The target was corrinoid adenosyltransferase MMAB.

Target sequence: MGHGFSSTFTGERRSKDDQVFEALGTTDELSSAIGLASELSSESGHIFAEQLHKVQCMLQDVGANIATPISSAREAHLKRTSFTEKPVLELEQWIDKYTEQLPPLTAFILPSGGKSSAALHFSRAVCRRAERCVVPIVQAGEADPNVAKYLNRLSDYLFVLARYAAMKEGKEEKIYTRSEP

Starting nanobody, numbered sequentially along the chain: EVQLVESGGGLVQPGGSLRLSCAASGFLFDVYNMSWVRQAPGKGLEWIGRITSTSRTEYNPSLKSLVTISRDNSKNTLYLQMNSLRAEDTATYYCAKDGGYFGPGELAIRALDYWGQGTTVTVSS

Backbone model:
């Protein structure tokens, strides 16, 4: 019986399930952070709140994909939870549109620039953590690479949008200054 | 696991051009932003620029006229094209995996988590 109890195999399966649960939890946290940013942005009159709603919907689809392990799921379930490159391309279009309206970045900005901008920066930081949780699942071949691409591009979108929000509100963004020794 | 291998360095005359390559393996290359950094002899690290997973570029303003960064995701390869080289461009050139940090590139060096061994470029008459 000792040879039938490989703790490596049992531990590996538990670890993979824990990875998926952590990625799902972090994706949910990201959606919650974006929801807060959306409410604050709507309060300030920003129309991009509709894009943030679409992002929250896409995060549900990200969650469905990572919750459907490629190695063990039935084909019909894989088709219903597929994640294509189309949402990634949409993020790129949005990034480009906002970037062309922004001045060149010439300093390291700190999360600031009003409540909308600050909440978008918080969402950006959570998004970066969600990406770190999802990448190992993709590397193992258990989720579509497009979910990792989406999260990677989403953090750039949230950064650009945070700058845009501060600009439209007329708020200054705080900058990093190095203390002298 | 993660490997970044620069190539294409060497001796070049002032005014010349050079193209560096960086072969990447062991990670999802097409998901990540990439940077080039250089270090002249006896000096600190100088960020050259970065390129996003979707091929958008950002450059150190002092080097913008000198360099062009590109990538080929199908070959897992990052490139640095340098033109009109001067003696002050003599340095070891590194490619690095960028952690998605946004800000002036000099501070982004702290977020670069994997580095190649570097390739040496010497600009000398």
């Amino acid at each position: 019986m000792g040879h039938g109890f490989s703790s490596t195999f049992t531990g590996e399966r538990r670890s993979k399930d824990d990875q998926v649960f952590e990625a799902l939890g972090t994706t949910d946290e990201l959606s919650s952070a974006i929801g807060l940013a959306s409410e604050l942005s709507s309060e300030s009159g920003h129309i991009f709140a509709e894009q943030l709603h679409k992002v929250q919907c896409m995060l549900q689809d990200v969650g469905a994909n990572i919750a459907t392990p490629i190695s063990s799921a039935r084909e019909a379930h894989l088709k219903r939870t597929s994640f294509t490159e189309k949402p990634v391309l949409e993020l790129e279009q949005w990034i480009d549109k906002y970037t062309e309206q922004l001045p060149p970045l010439t300093a390291f900005i700190l999360p600031s620039g009003g409540k909308s901008s600050a909440a978008l920066h918080f969402s950006r930081a959570v998004c970066r953590r969600a990406e770190r949780c999802v990448v190992p699942i993709v590397q193992a071949g258990e989720a579509d690479p497009n979910v990792a691409k989406y999260l990677n591009r989403l953090s750039d979108y949230l950064f650009v949008l945070a700058r845009y929000a501060a600009m439209k509100e007329g708020k200054e963004e705080k900058i990093y200054t190095r203390s002298e020794p | 696991e993660v490997q970044l291998v620069e190539s294409g360095g060497g001796l070049v005359q002032p005014g010349g051009s050079l193209r560096l390559s960086c072969a990447a393996s062991g990670f999802l290359f097409d998901v990540y932003n990439m940077s080039w950094v250089r270090q002249a002899p006896g000096k600190g690290l100088e960020w050259i620029g970065r390129i996003t997973s979707t091929s958008r570029t950002e450059y150190n303003p002092s080097l913008k006229s000198l360099v062009t960064i590109s990538r080929d995701n199908s070959k897992n390869t990052l490139y640095l094209q340098m033109n009109s080289l001067r003696a002050e461009d003599t340095a070891t050139y590194y490619c690095a995996k960028d952690g998605g940090y946004f800000g002036p590139g000099e501070l982004a060096i702290r977020a670069l988590d994997y580095w190649g061994q570097g390739t040496t470029v010497t600009v000398s008459s």

All structures and outcomes described here are computed predictions, with no affinity measurements behind them.

## Variant 1: R56->Y

R56->Y, in the binder's CDR2, was disfavored by the calculation, and the starting design remained the parent. The arginine had formed a salt bridge with target D96 while lying near the like charge of target R153. The tyrosine variant could not be placed reliably, so a poor fit of the rigid ring is only a tentative explanation.

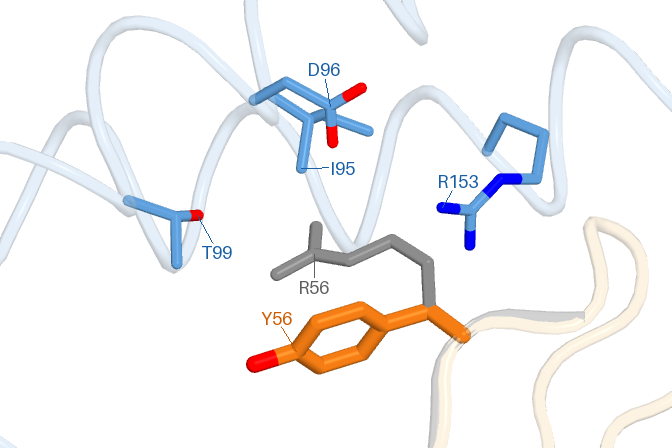
R56->Y laid onto the parent's pose, with the old side chain in gray, the new one in orange and target I95, D96, T99 and R153 in blue. Dashes in these pictures mark polar contacts in a single prediction; a bond that most other predictions lack is treated as absent in the text.

## Variant 2: F102->G

The calculation was indifferent to F102->G in CDR3, and the parent was kept. Phenylalanine had rested against target D156, whereas glycine only grazed target F108. The ring apparently contributed little net benefit in this pose.

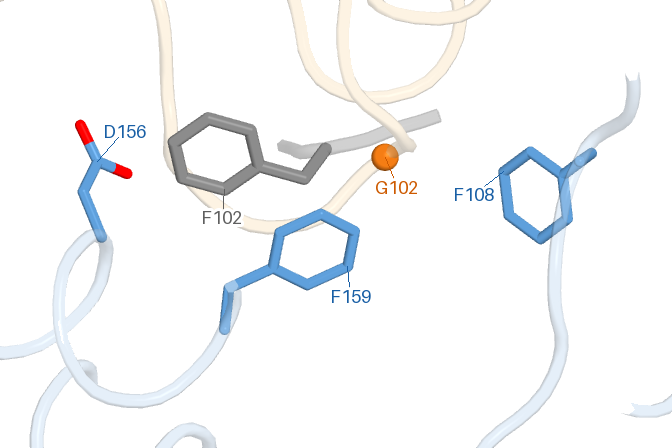
F102->G with target F108, D156 and F159.

## Variant 3: V31->I

V31->I in CDR1 was neither favored nor disfavored, and was not retained. Valine had packed against target A148 and hydrogen-bonded through its backbone to target N152. Isoleucine lacked that bond but reached target K149 as well as A148. Binder N33 gained a hydrogen bond to target D156, and binder P104 met target T106, so gains and losses may have balanced.

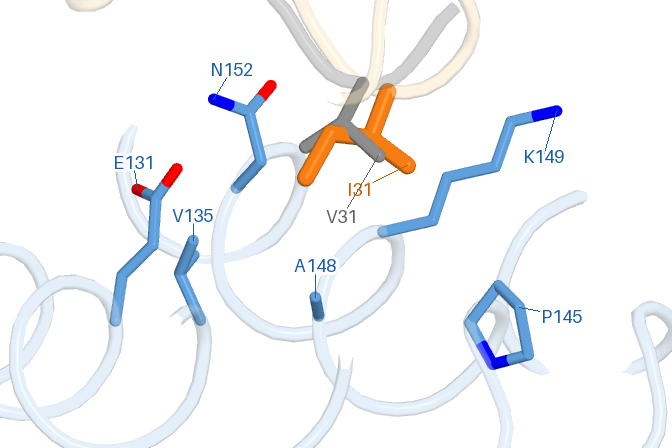
V31->I among target residues including A148, K149 and N152.

## Variant 4: L107->H

L107->H in CDR3 came out level with the parent and was set aside. Leucine had contacted target F108 and Y176, while the more polar histidine lay against target A107 instead. The exchange suggested that this position did not depend on one particular hydrophobic contact.

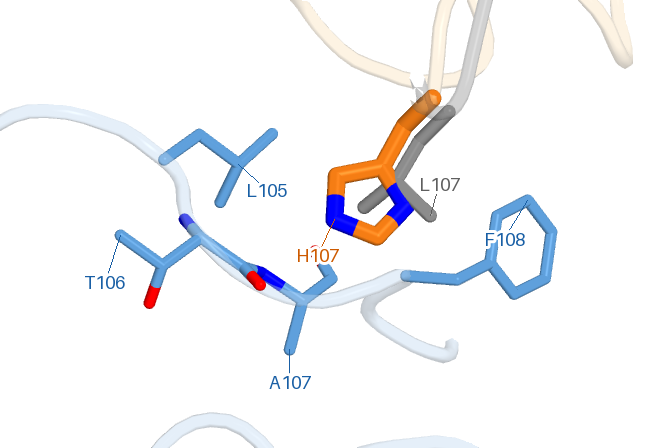
L107->H, with the parent laid onto the new pose, beside target L105, T106, A107 and F108.

## Variant 5: D30->E

The calculation favored D30->E in CDR1, and this variant became the parent. Aspartate had scarcely reached target K149, but glutamate formed a salt bridge with it and packed against both that lysine and target P145. The extra methylene probably brought the carboxylate within pairing distance. Hydrogen bonds also appeared from binder N33 to target D156 and from binder T52 to target E92.

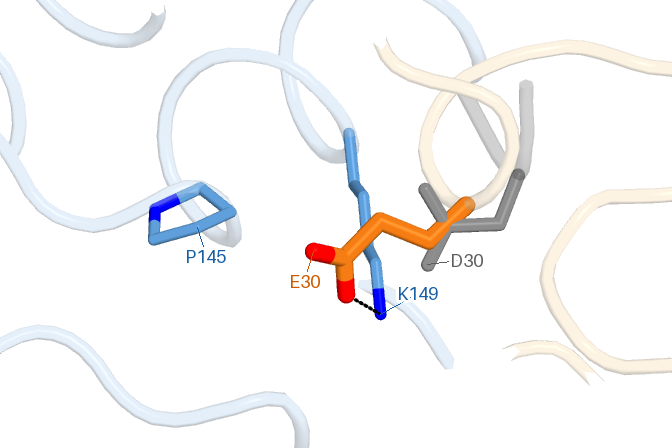
D30->E with target P145 and K149.

## Variant 6: F102->Y

F102->Y made no appreciable difference to the calculation and was not carried forward. In the current parent, this CDR3 ring lay against target F108, and tyrosine did the same. Neither the added hydroxyl nor a new contact between binder R110 and target Y176 brought an evident advantage, in keeping with the earlier tolerance of glycine.

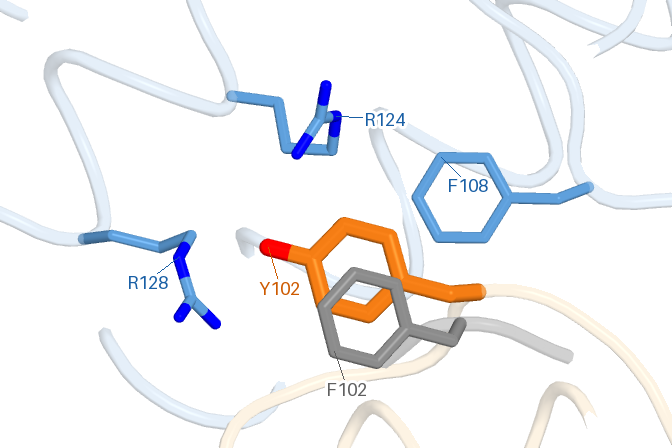
F102->Y with target F108, R124 and R128.

## Variant 7: E58->H

E58->H in CDR2 was favored by the calculation and joined D30->E in the parent. Glutamate had made no persistent contact with the target, whereas histidine hydrogen-bonded to target D96. A hydrogen-bond donor plausibly suited this acidic neighbor better than another carboxylate did. Binder T54 also gained packing against target E85 and V88, while binder T52 lost its contact with target R153.

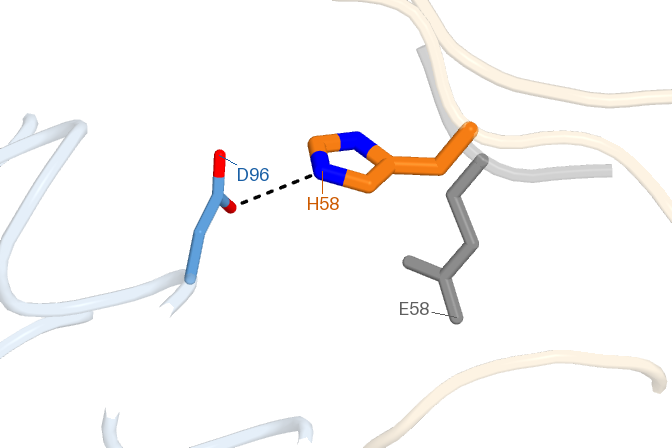
E58->H beside target D96.

## Variant 8: T54->K

The calculation strongly disfavored T54->K in CDR2, and the parent stood. Threonine had nestled against target E85, V88 and L89 while hydrogen-bonding to target E92. No dependable pose emerged for the lysine variant. Although the nearby glutamates might attract a positive charge, the long side chain may have lacked room against this helix.

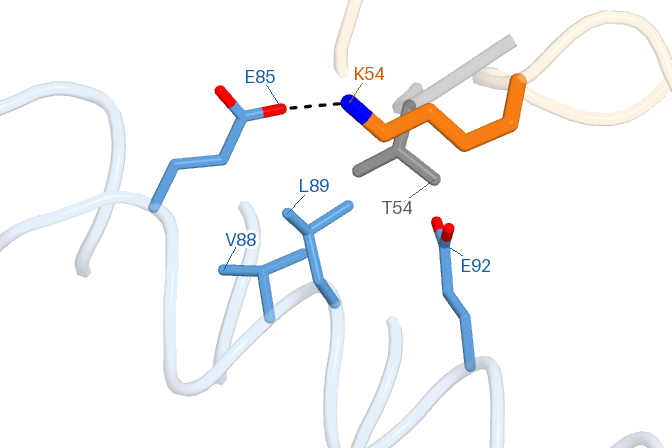
T54->K with target E85, V88, L89 and E92.

## Variant 9: L28->Q

L28->Q in CDR1 was strongly disfavored and was dropped. Glutamine retained leucine's contacts with target V138 and Q139, but the salt bridge from binder E30 to target K149 disappeared, and binder T52 regained contact with target R153. A polar amide may have covered the target valine less well and unsettled the neighboring part of the binder loop.

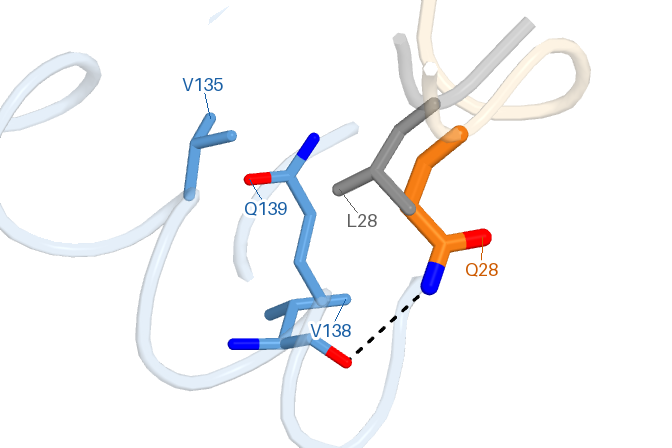
L28->Q with target V135, V138 and Q139.

## Variant 10: L28->Y

At the same position, L28->Y was disfavored by the calculation, so leucine stayed. Tyrosine also lay against target V138 and Q139. Elsewhere, binder T52 traded packing against target E92 for target R153, and binder E30 and T54 lost touch with target P145 and E85, respectively. The larger ring may have shifted the binder at the expense of these other contacts.

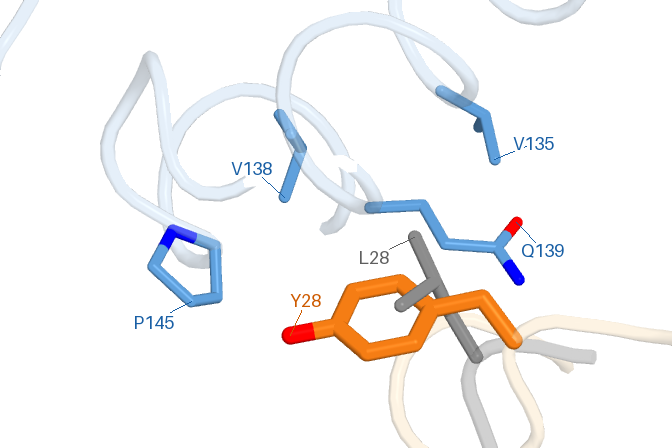
L28->Y with target V135, V138, Q139 and P145.

## Variant 11: R56->I

R56->I in CDR2 was neutral in the calculation, and the parent was unchanged. Isoleucine preserved the packing against target E92 but could not form arginine's salt bridge with target D96. Binder H58 gained packing against that aspartate, and binder R50 lost a salt bridge with target D156. The charge at binder position 56 thus appeared dispensable, making shape the likelier difficulty for tyrosine.

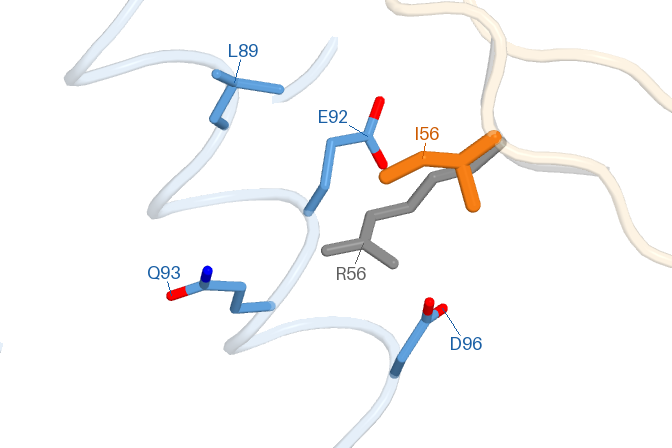
R56->I with target L89, E92, Q93 and D96.

## Variant 12: H58->N

The calculation disfavored H58->N in CDR2, and histidine was retained. The hydrogen bond to target D96 vanished, and asparagine found no lasting partner. Binder E30, T52 and S53 also lost packing against target P145, E92 and K149, respectively. Asparagine can donate hydrogen bonds, but it probably lacked the reach or orientation needed here.

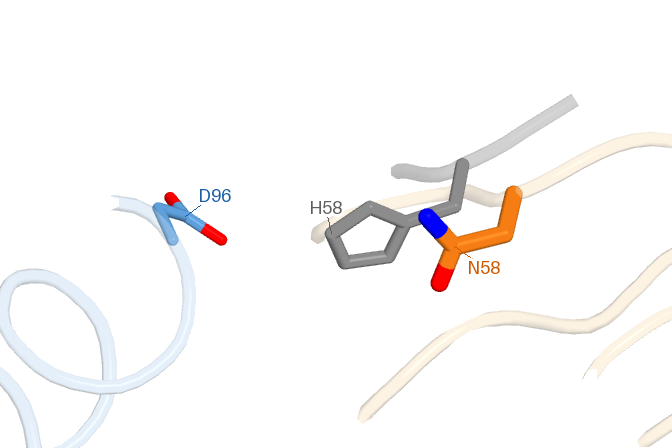
H58->N beside target D96.

## Variant 13: N33->W

N33->W in CDR1 was heavily disfavored by the calculation and was discarded. Asparagine had only brushed target N152, R153 and D156. Tryptophan packed against target R153, but binder E30 lost both its packing and its salt bridge with target K149. A new salt bridge from binder R56 to target E92 did not compensate, nor did separation of the like charges of binder R50 and target R153. The bulky indole may have pushed CDR1 out of position.

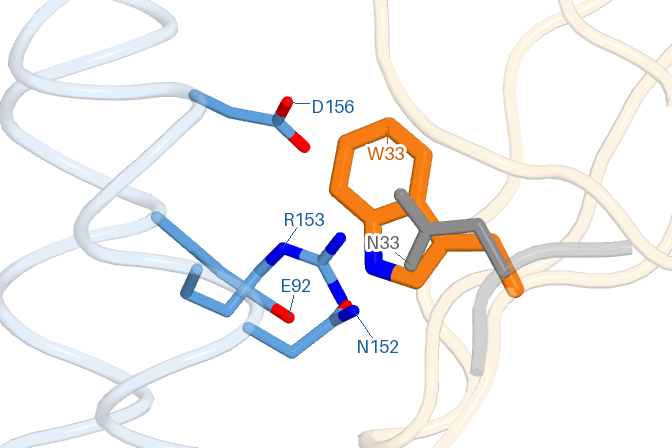
N33->W with target E92, N152, R153 and D156.

## Variant 14: E30->D

The CDR1 reversion E30->D was disfavored, leaving glutamate in the parent. Aspartate still touched target K149 but gave up the salt bridge and the contact with target P145, supporting the inference that length mattered as well as charge. Binder H58 lost its hydrogen bond to target D96, and binder S53 and T54 lost packing against target K149 and V88, respectively.

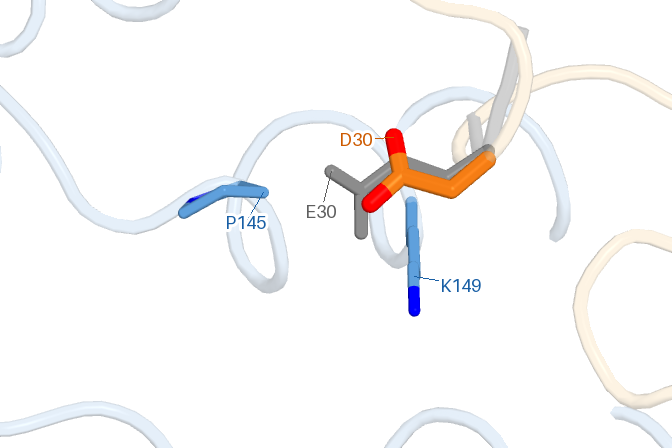
E30->D with target P145 and K149.

## Variant 15: T52->K

T52->K in CDR2 was disfavored by a wide margin and was not adopted. Threonine had packed against target E92 and hydrogen-bonded to it. Lysine formed salt bridges with target E92 and D96, but also approached the positive charge of target R153. Binder R50 moved away from that arginine and lost its salt bridge with target D156, while binder E30 left target P145. Repulsion and crowding may have outweighed the new ion pairs, along with contacts gained by binder Y32 and F102.

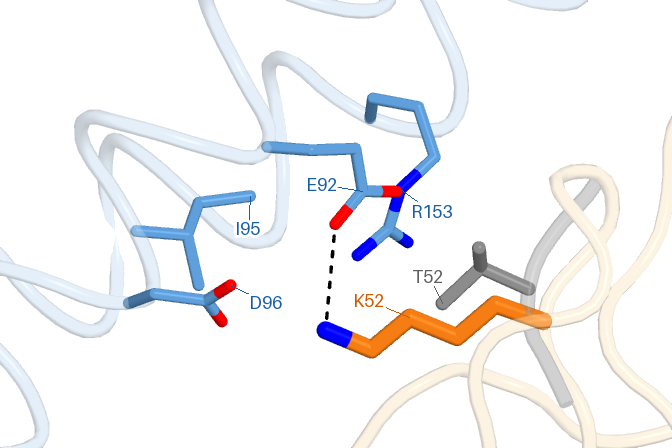
T52->K with target E92, I95, D96 and R153.

## Variant 16: N33->S

The calculation favored N33->S in CDR1, and the mutation was carried into the parent. Asparagine had lightly touched target N152, R153 and D156, whereas serine only skimmed R153. Binder R56 gained packing against target Q93. These contacts did not clearly explain the gain, although the contrast with tryptophan suggested that a small residue let the surrounding interface settle.

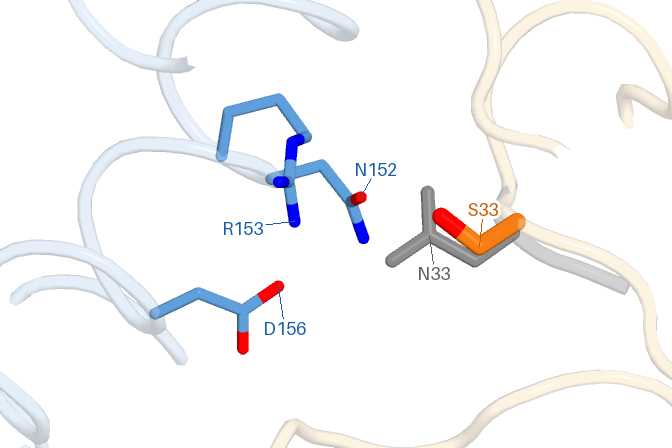
N33->S with target N152, R153 and D156.

## Variant 17: G103->Y

With G103->Y in CDR3, the calculation showed no preference, and glycine was kept. Glycine had lacked any stable target contact, while tyrosine packed against target L105, F108 and F159 and hydrogen-bonded to the backbone of target I109. Binder F102 shifted from target F108 to D156, and binder L107 picked up target F108. The added contacts brought no predicted benefit, possibly because rearranging the loop carried a cost.

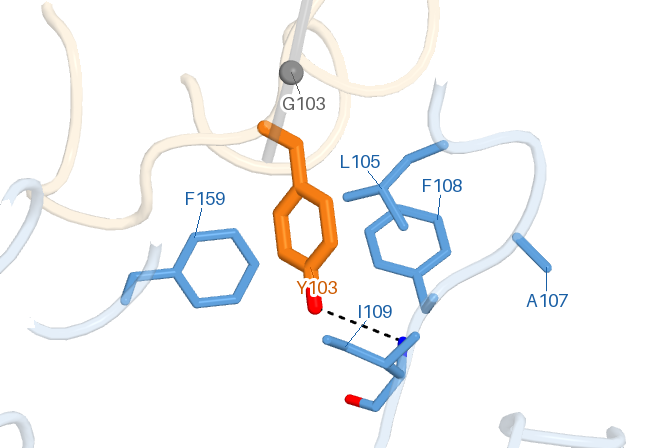
G103->Y with target L105, A107, F108, I109 and F159.

## Variant 18: T54->H

T54->H in CDR2 was strongly disfavored by the calculation, and threonine remained. Histidine stayed against target V88 and L89 and hydrogen-bonded to target E85, but lost threonine's packing and hydrogen bond with target E92. Binder S53, R56 and F102 also lost contact with target K149, Q93 and F108, respectively. Together with the lysine result, this pointed to a site suited to a compact side chain.

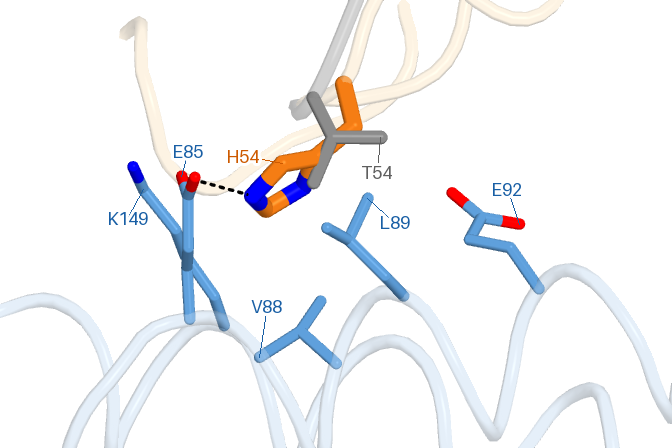
T54->H with target E85, V88, L89, E92 and K149.

## Final design and target preferences

The best design was variant 16, which carried D30->E + N33->S + E58->H and was strongly favored by the calculation over the starting nanobody. Its interface was predicted with confidence.

Final sequence: EVQLVESGGGLVQPGGSLRLSCAASGFLFEVYSMSWVRQAPGKGLEWIGRITSTSRTHYNPSLKSLVTISRDNSKNTLYLQMNSLRAEDTATYYCAKDGGYFGPGELAIRALDYWGQGTTVTVSS

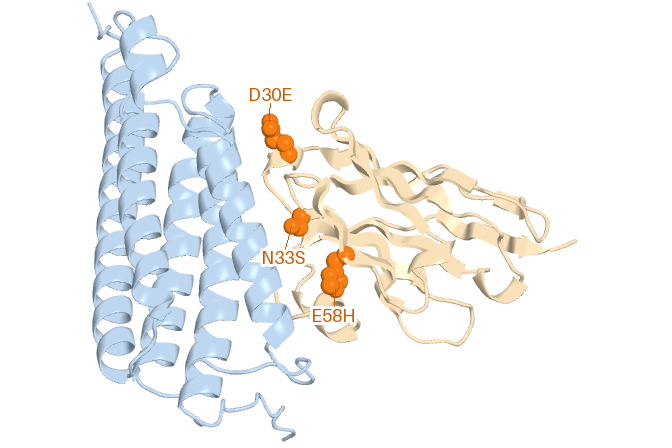
The final complex, with the target in pale blue, the binder in pale orange and the side chains that differ from the start as orange spheres.

In CDR1, the predictions favored leucine at position 28 against target V138 and Q139, an acid at position 30 long enough to pair with target K149, and a small residue at position 33. In CDR2, they favored compact threonines at positions 52 and 54, both hydrogen-bonded to target E92, and a donor such as histidine at position 58 that could reach target D96. Binder position 56 accepted arginine or isoleucine.

CDR3 covered the target loop from L105 to F108 and nearby helical residues, yet the mutations tried at binder positions 102, 103 and 107 made little difference. The predictions argued against glutamine or tyrosine at binder position 28, shorter side chains at 30 and 58, an acid at 58 and tyrosine at 56. They weighed especially against bulky or positively charged replacements for the small residues at 33, 52 and 54, even when these offered new contacts.